Nanobody design against a Rhodospirillales toxin

The target was a toxin from Rhodospirillales, possibly a single domain of it: MDGIAEYIARDNPSRGFSFVAEIQGTLHLLAENPLAGRDRSEIKEGLRSFPHGNYVVFYRPLPDGIVVLRVIHGSRDHKRMF

The starting binder was this nanobody, numbered sequentially rather than by an antibody scheme: QVQLVESGGGLAQAGGSLRLSCAASGRTFLIYVVAWFRQPPGKEREFVAAGFIRTGSTYYADSVKGRFTISRDNAKNTVYLQMNSLKPEDTAVYYCAAWAPVSPGSPNFQSYWGQGTQVTVSS

The predicted pose of the binder on its target:
């Protein structure tokens, strides 16, 4: 999970440090439970999503965790971002 | 360190209701996310619902959305899962889990799991 805070900040430059720290809890949940998110293969094969507040974490399962692709606001058109 | 203890499981008939409790103790102020998972007989553990402590928002698996509600009582450090319109397919051991940093501001996280409580729904 190292480096994930920097990744979230790049996707959400206006958000403060506490927002980044809160999402890390969600990312650890997902890393331990990769199938917890909703299947979003209608957007891109292998893609899953899991919300955090008004934001959505988009990720792919790995054998021992996840890879986070985007953390984006729920009001945005997610299909155009993949 | 955080300890979680589930209670409230038991037998219910289809269409009935149960309320599960997850009592948290220890360094509960560190918890960012509390979630319910379940393991049906002979199947893998699956996600049920999550509550986000700071925002108060919730998220549900599609199979339970509209029937189950996660809530909490901060004064008692307890999270609840209200399960309505129960179905036989809801039969499982239900686990409460929490994610927290090992210390304030730490990038290192620890998960904590309860022992589980059995829910059995008969037709």
């Amino acid at each position: 999970m190292d480096g994930i805070a920097e990744y979230i900040a790049r996707d959400n430059p206006s958000r403060g440090f506490s927002f980044v720290a809160e999402i890390q809890g969600t990312l650890h949940l997902l890393a331990e439970n990769p199938l917890a998110g909703r299947d979003r293969s209608e957007i891109k094969e292998g893609l899953r999503s899991f919300p955090h507040g008004n934001y959505v974490v988009f990720y792919r399962p790995l054998p021992d965790g996840i890879v986070v692709l985007r953390v984006i606001h729920g009001s945005r058109d997610h299909k155009r971002m993949f | 360190q955080v300890q979680l203890v589930e209670s409230g499981g038991g037998l219910a008939q289809a269409g009935g209701s149960l309320r599960l409790s997850c009592a948290a103790s220890g360094r509960t102020f560190l918890i960012y996310v509390v979630a319910w998972f379940r393991q049906p007989p002979g199947k893998e553990r699956e996600f049920v619902a999550a509550g986000f402590i700071r925002t108060g928002s919730t998220y549900y698996a599609d199979s339970v959305k509209g029937r189950f509600t996660i809530s909490r009582d901060n004064a008692k450090n307890t999270v609840y899962l209200q399960m309505n319109s129960l179905k036989p397919e809801d039969t499982a051991v239900y686990y409460c889990a929490a994610w927290a940093p090992v210390s304030p501001g730490s990038p290192n996280f620890q998960s904590y799991w309860g022992q589980g409580t059995q829910v059995t729904v008969s037709s």

Nothing was measured in a lab; every structure and outcome here was a computer prediction.

The first step combined T55I in CDR2 with F109Y in CDR3. T55 had only grazed target E22, while F109 lay against target Q24, G25 and H28. The pair ranked better and became the template, the design on which later swaps were made. I55 packed against target H52, and Y109 kept the ring's contacts while adding a hydrogen bond to the backbone of target A21. Either gain could have helped, and binder Y32 lost contact with target E22 along the way.

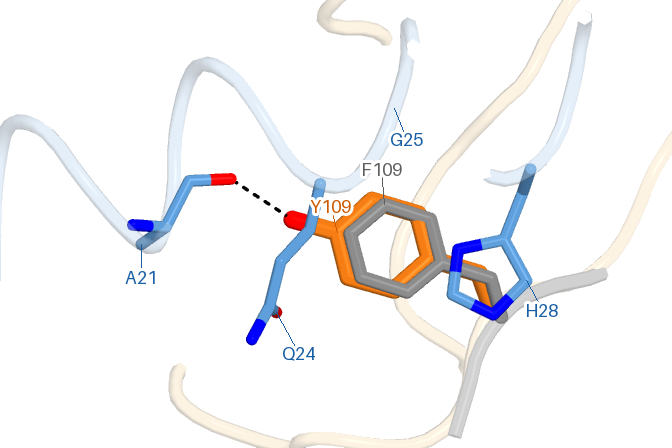
F109Y beside target A21, Q24, G25 and H28, with the old side chain gray, the new one orange and target residues blue. Dashes in these pictures mark polar contacts in a single prediction; the text follows the consensus of the predictions, so the two can differ.

Next came Y59L in CDR2, where the tyrosine rested on target F50 and P51. Computed binding fell sharply, and the template was kept. The variant could not be placed on the target with confidence, so its contacts were unknown. Leucine's shape may have fitted this patch poorly.

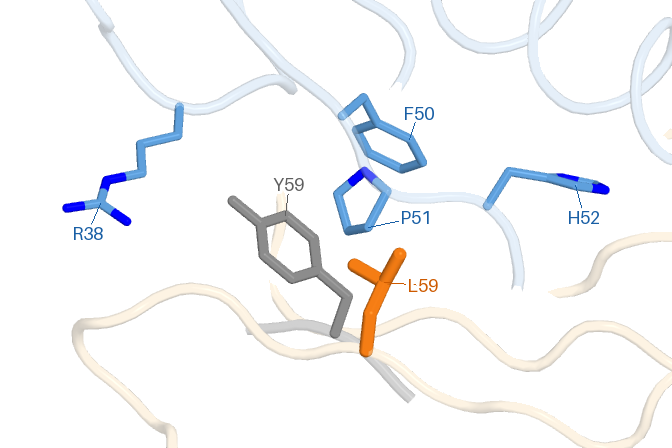
Y59L with target R38, F50, P51 and H52.

R54W and Y109M were then tried together. CDR2's R54 touched target E22, and Y109 held the target helix from A21 to H28. This design ranked far worse and was dropped. No reliable complex was predicted, and the loss could not be assigned to either swap.

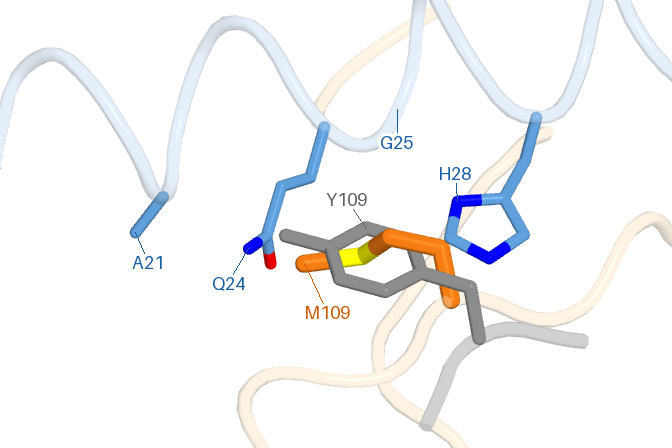
Y109M, laid onto the earlier design's pose, with target A21, Q24, G25 and H28.

P107L replaced a CDR3 proline that only brushed target M1, Q24 and H28. The ranking held about level, so proline stayed. Leucine reached target F17 and A21, but other contacts shifted, including the loss of a hydrogen bond from binder R45 to target N33. Gains and losses may have cancelled.

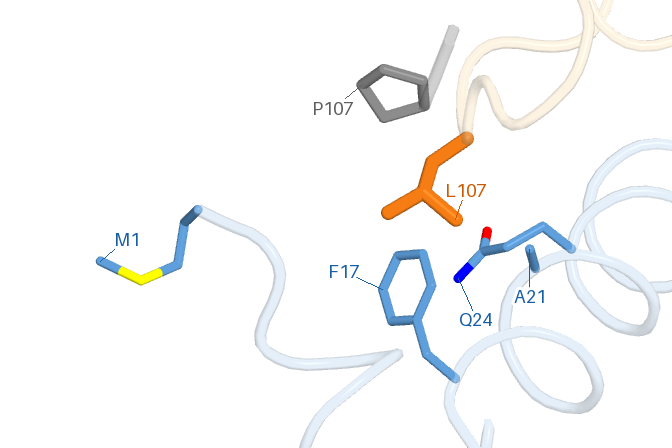
P107L with target M1, F17, A21 and Q24.

The following step paired Y59I with Y109T, removing the rings that lay on target F50 and P51 and on target Q24, G25 and H28. The design was predicted to bind much more weakly and was set aside. It had no dependable binding mode, and this step alone could not separate the swaps.

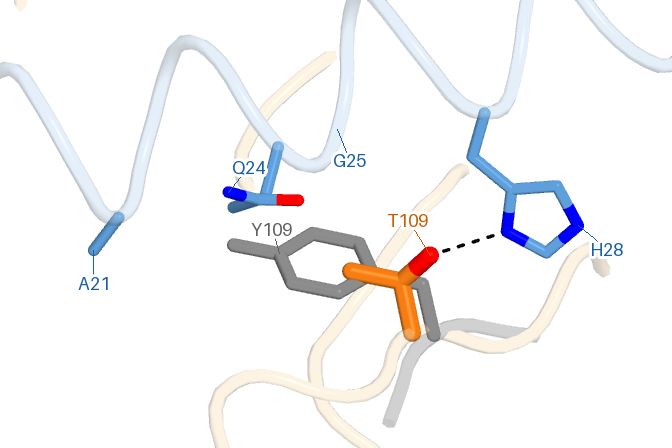
Y109T with target A21, Q24, G25 and H28.

In CDR1, V33I lengthened a side chain that sat against target G25. Computed binding went up, and this became the template. Isoleucine touched both G25 and T26 of the target, while binder Y32 regained target E22 and binder W99 stopped packing against target E32. Glycine leaves room on a helix surface, and the extra carbon probably filled some of it while retaining valine's branched shape.

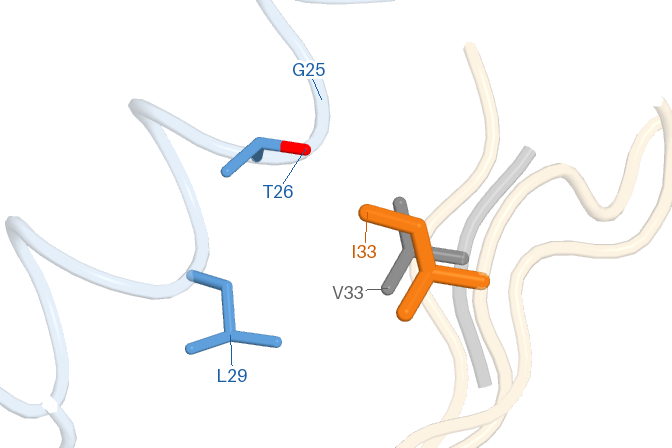
V33I with target G25, T26 and L29.

P101Q changed a CDR3 proline with no consistent target contact. It ranked far worse and was discarded. The prediction gave no trustworthy complex, and contacts did not explain the result. Because proline restricts the backbone, it may have held the loop in a useful shape.

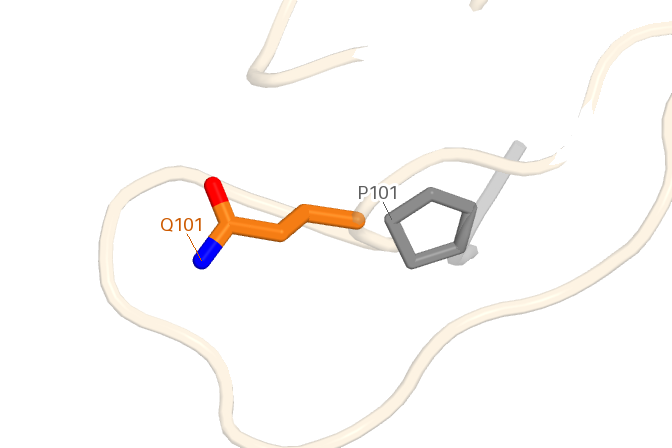
P101Q, with no target residue close enough to be drawn.

A50Y in CDR2 came with S111Q in CDR3. The binder's alanine barely reached target F50, and the serine hydrogen-bonded to target E32. Predicted binding dropped steeply, leaving the template unchanged. The variant's placement was uncertain; both swaps enlarged small residues, so crowding at either site was plausible.

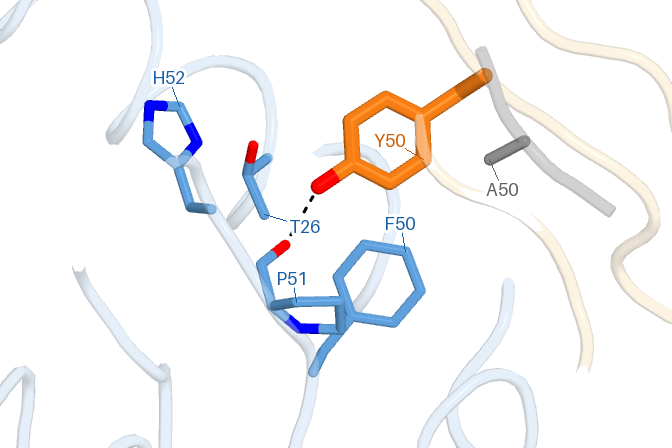
A50Y with target T26, F50, P51 and H52.

Y109S removed the ring that covered target Q24, G25 and H28, along with its hydrogen bond to the A21 backbone. The design ranked about the same, and tyrosine was retained. S109 formed hydrogen bonds with target H28, one involving backbone, while binder Y32 gained contact with target A21 and G25. These replacements may have made up for the missing ring.

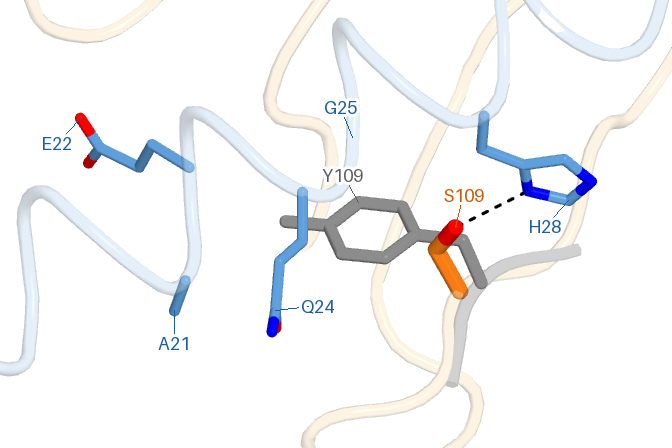
Y109S with target A21, E22, Q24, G25 and H28.

Y59F took only the hydroxyl off the residue lying on target F50 and P51. Computed binding was essentially unchanged, as was the template. Phenylalanine kept both contacts and also touched target R38, suggesting that the hydroxyl contributed little.

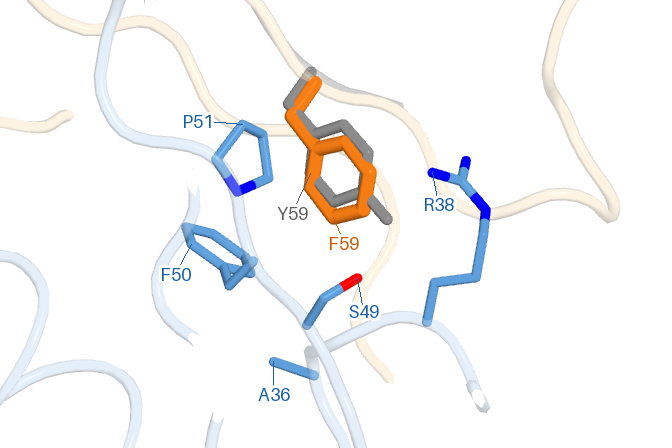
Y59F with target A36, R38, S49, F50 and P51.

A35L enlarged a CDR1 alanine that just touched target L29. The variant was predicted to bind far more weakly and was not kept. Leucine did pack against L29, but binder W99 moved from that residue toward target Q24 and G25. Binder F52 also lost target F50, and binder I55 lost target H52. The added bulk seemed to disturb several existing contacts to make one.

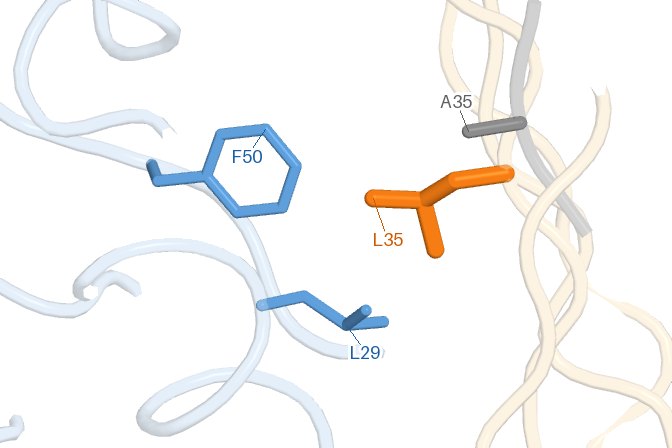
A35L with target L29 and F50.

I33L and Y109H altered two residues on the same target helix, I33 at G25 and T26 and Y109 at A21, Q24, G25 and H28. Together they ranked far worse and were dropped. Binder L33 shifted to target L29, and H109 kept the ring packing but lacked the hydrogen bond to target A21. Binder F37 gained target L29, while binder F52 lost target F50. Either swap could have been responsible.

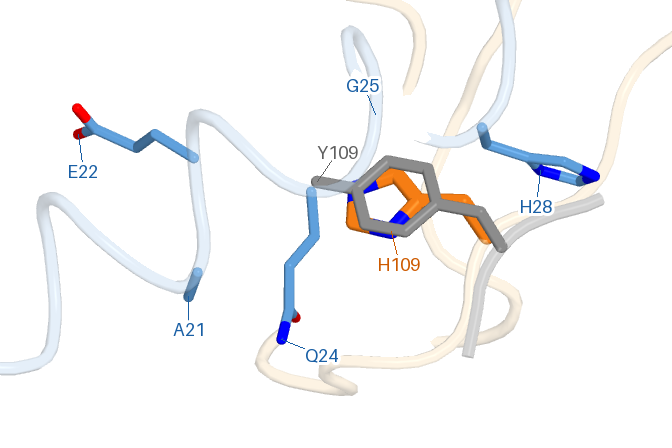
Y109H with target A21, E22, Q24, G25 and H28.

Y59I was then tried alone, again replacing the ring on target F50 and P51. Computed binding hardly moved, and the template stayed. Isoleucine preserved both contacts, although binder F52 lost target F50 and binder R54 lost a salt bridge to target E22. An aromatic ring was apparently not essential, and the contacts did not explain why leucine had fared so differently. The earlier paired loss may therefore have come from Y109T or the combination, though the template had changed since.

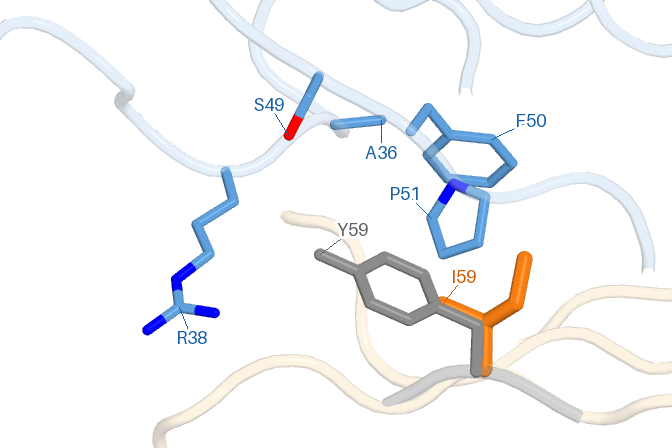
Y59I with target A36, R38, S49, F50 and P51.

S111M replaced the serine hydrogen-bonded to target E32. Computed binding went down a long way, and serine was kept. No convincing complex emerged. Methionine is bulkier and cannot donate that bond, and since the pair containing S111Q also ranked far worse, small size may have mattered as well as polarity.

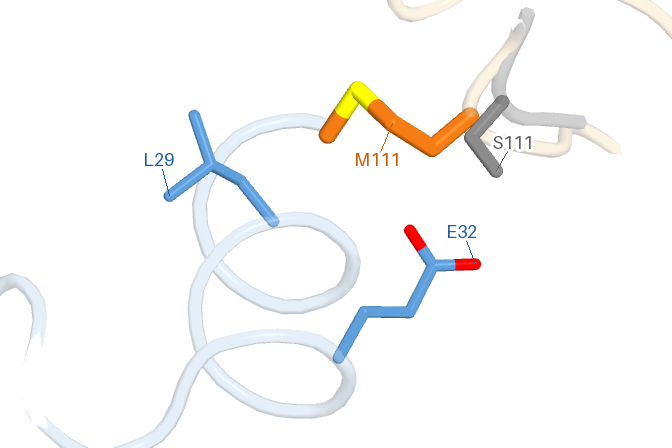
S111M, laid onto the earlier design's pose, with target L29 and E32.

Y59W put a larger ring where tyrosine met target F50 and P51. It ranked worse and was not adopted. Tryptophan touched target R38, F50 and P51, just as phenylalanine had, and binder P107 picked up target M1. The contacts gave no clear reason, though the double ring may have been too large.

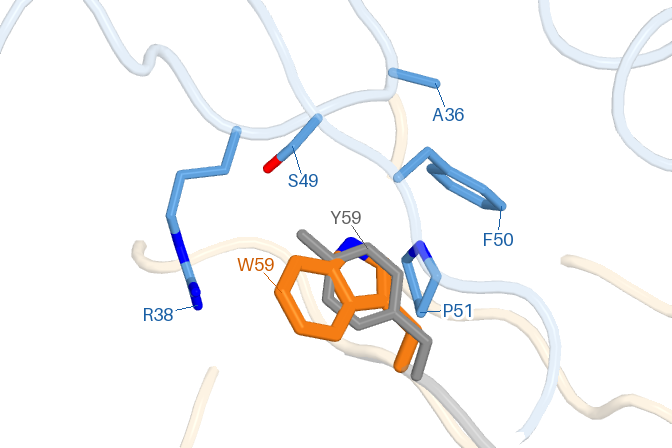
Y59W with target A36, R38, S49, F50 and P51.

Y32S shrank a CDR1 residue that leaned on target E22. This design was predicted to bind more tightly and became the template. Serine made no lasting target contact, so no new interaction explained the gain. The tyrosine's contacts had come and gone across earlier steps, and removing it may have relieved an awkward fit beside the helix.

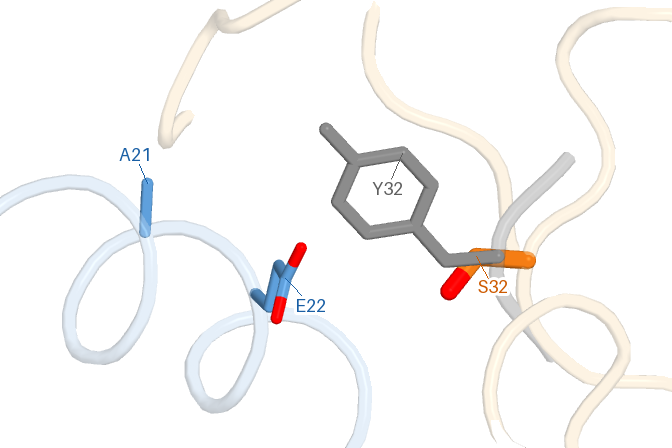
Y32S with target A21 and E22.

R54S was combined with P107L. In this template R54 formed a salt bridge with target E22, and P107 touched target A21. The ranking was much the same, so neither swap was carried forward. S54 barely reached E22, while L107 spread over target F17, V20, A21 and Q24. The new packing may have offset the lost charge pair, or neither may have mattered much.

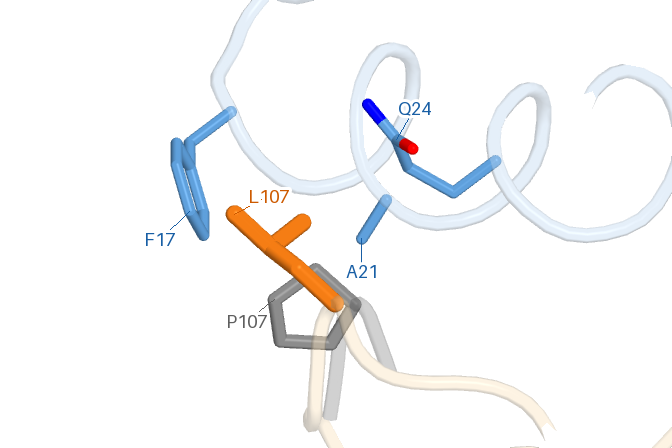
P107L with target F17, A21 and Q24.

The best design carried Y32S, V33I, T55I and F109Y. It ranked far better than the start, with a confidently predicted interface: QVQLVESGGGLAQAGGSLRLSCAASGRTFLISIVAWFRQPPGKEREFVAAGFIRIGSTYYADSVKGRFTISRDNAKNTVYLQMNSLKPEDTAVYYCAAWAPVSPGSPNYQSYWGQGTQVTVSS

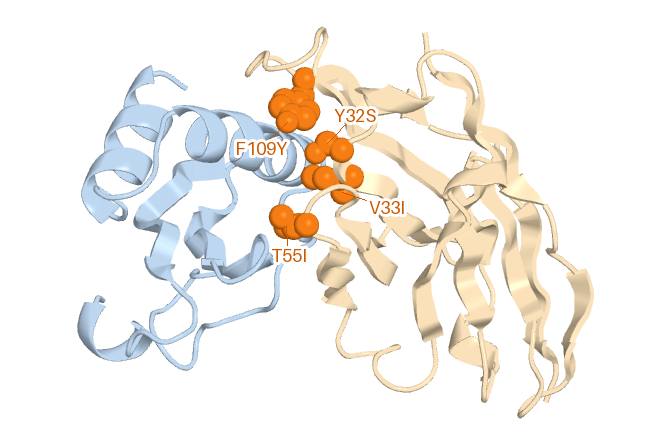
The final complex, with the target pale blue, the binder pale orange and side chains that differ from the start as orange spheres.

The predictions favored a binder that covered two parts of the target. On the helix from A21 to E32, they favored isoleucine at binder position 33 over target G25 and T26, and a small serine at binder position 32. Binder Y109 lay along this helix and bonded to its backbone, although serine did about as well. Binder W99, never swapped, packed against target H28 and L29, and shared target E32 with the small hydrogen-bond donor S111.

On the target strand around F50, P51 and H52, the modelled interface relied on nonpolar packing from binder F47, F52, I55 and Y59. Tyrosine, phenylalanine and isoleucine all served at position 59. Binder R54 and D62 made salt bridges to target E22 and R38, though neither was tested alone. The predictions argued against leucine or tryptophan at binder position 59, added bulk at binder positions 35 and 111, and exchanging binder P101 for glutamine. Extra contacts alone did not reliably improve computed binding.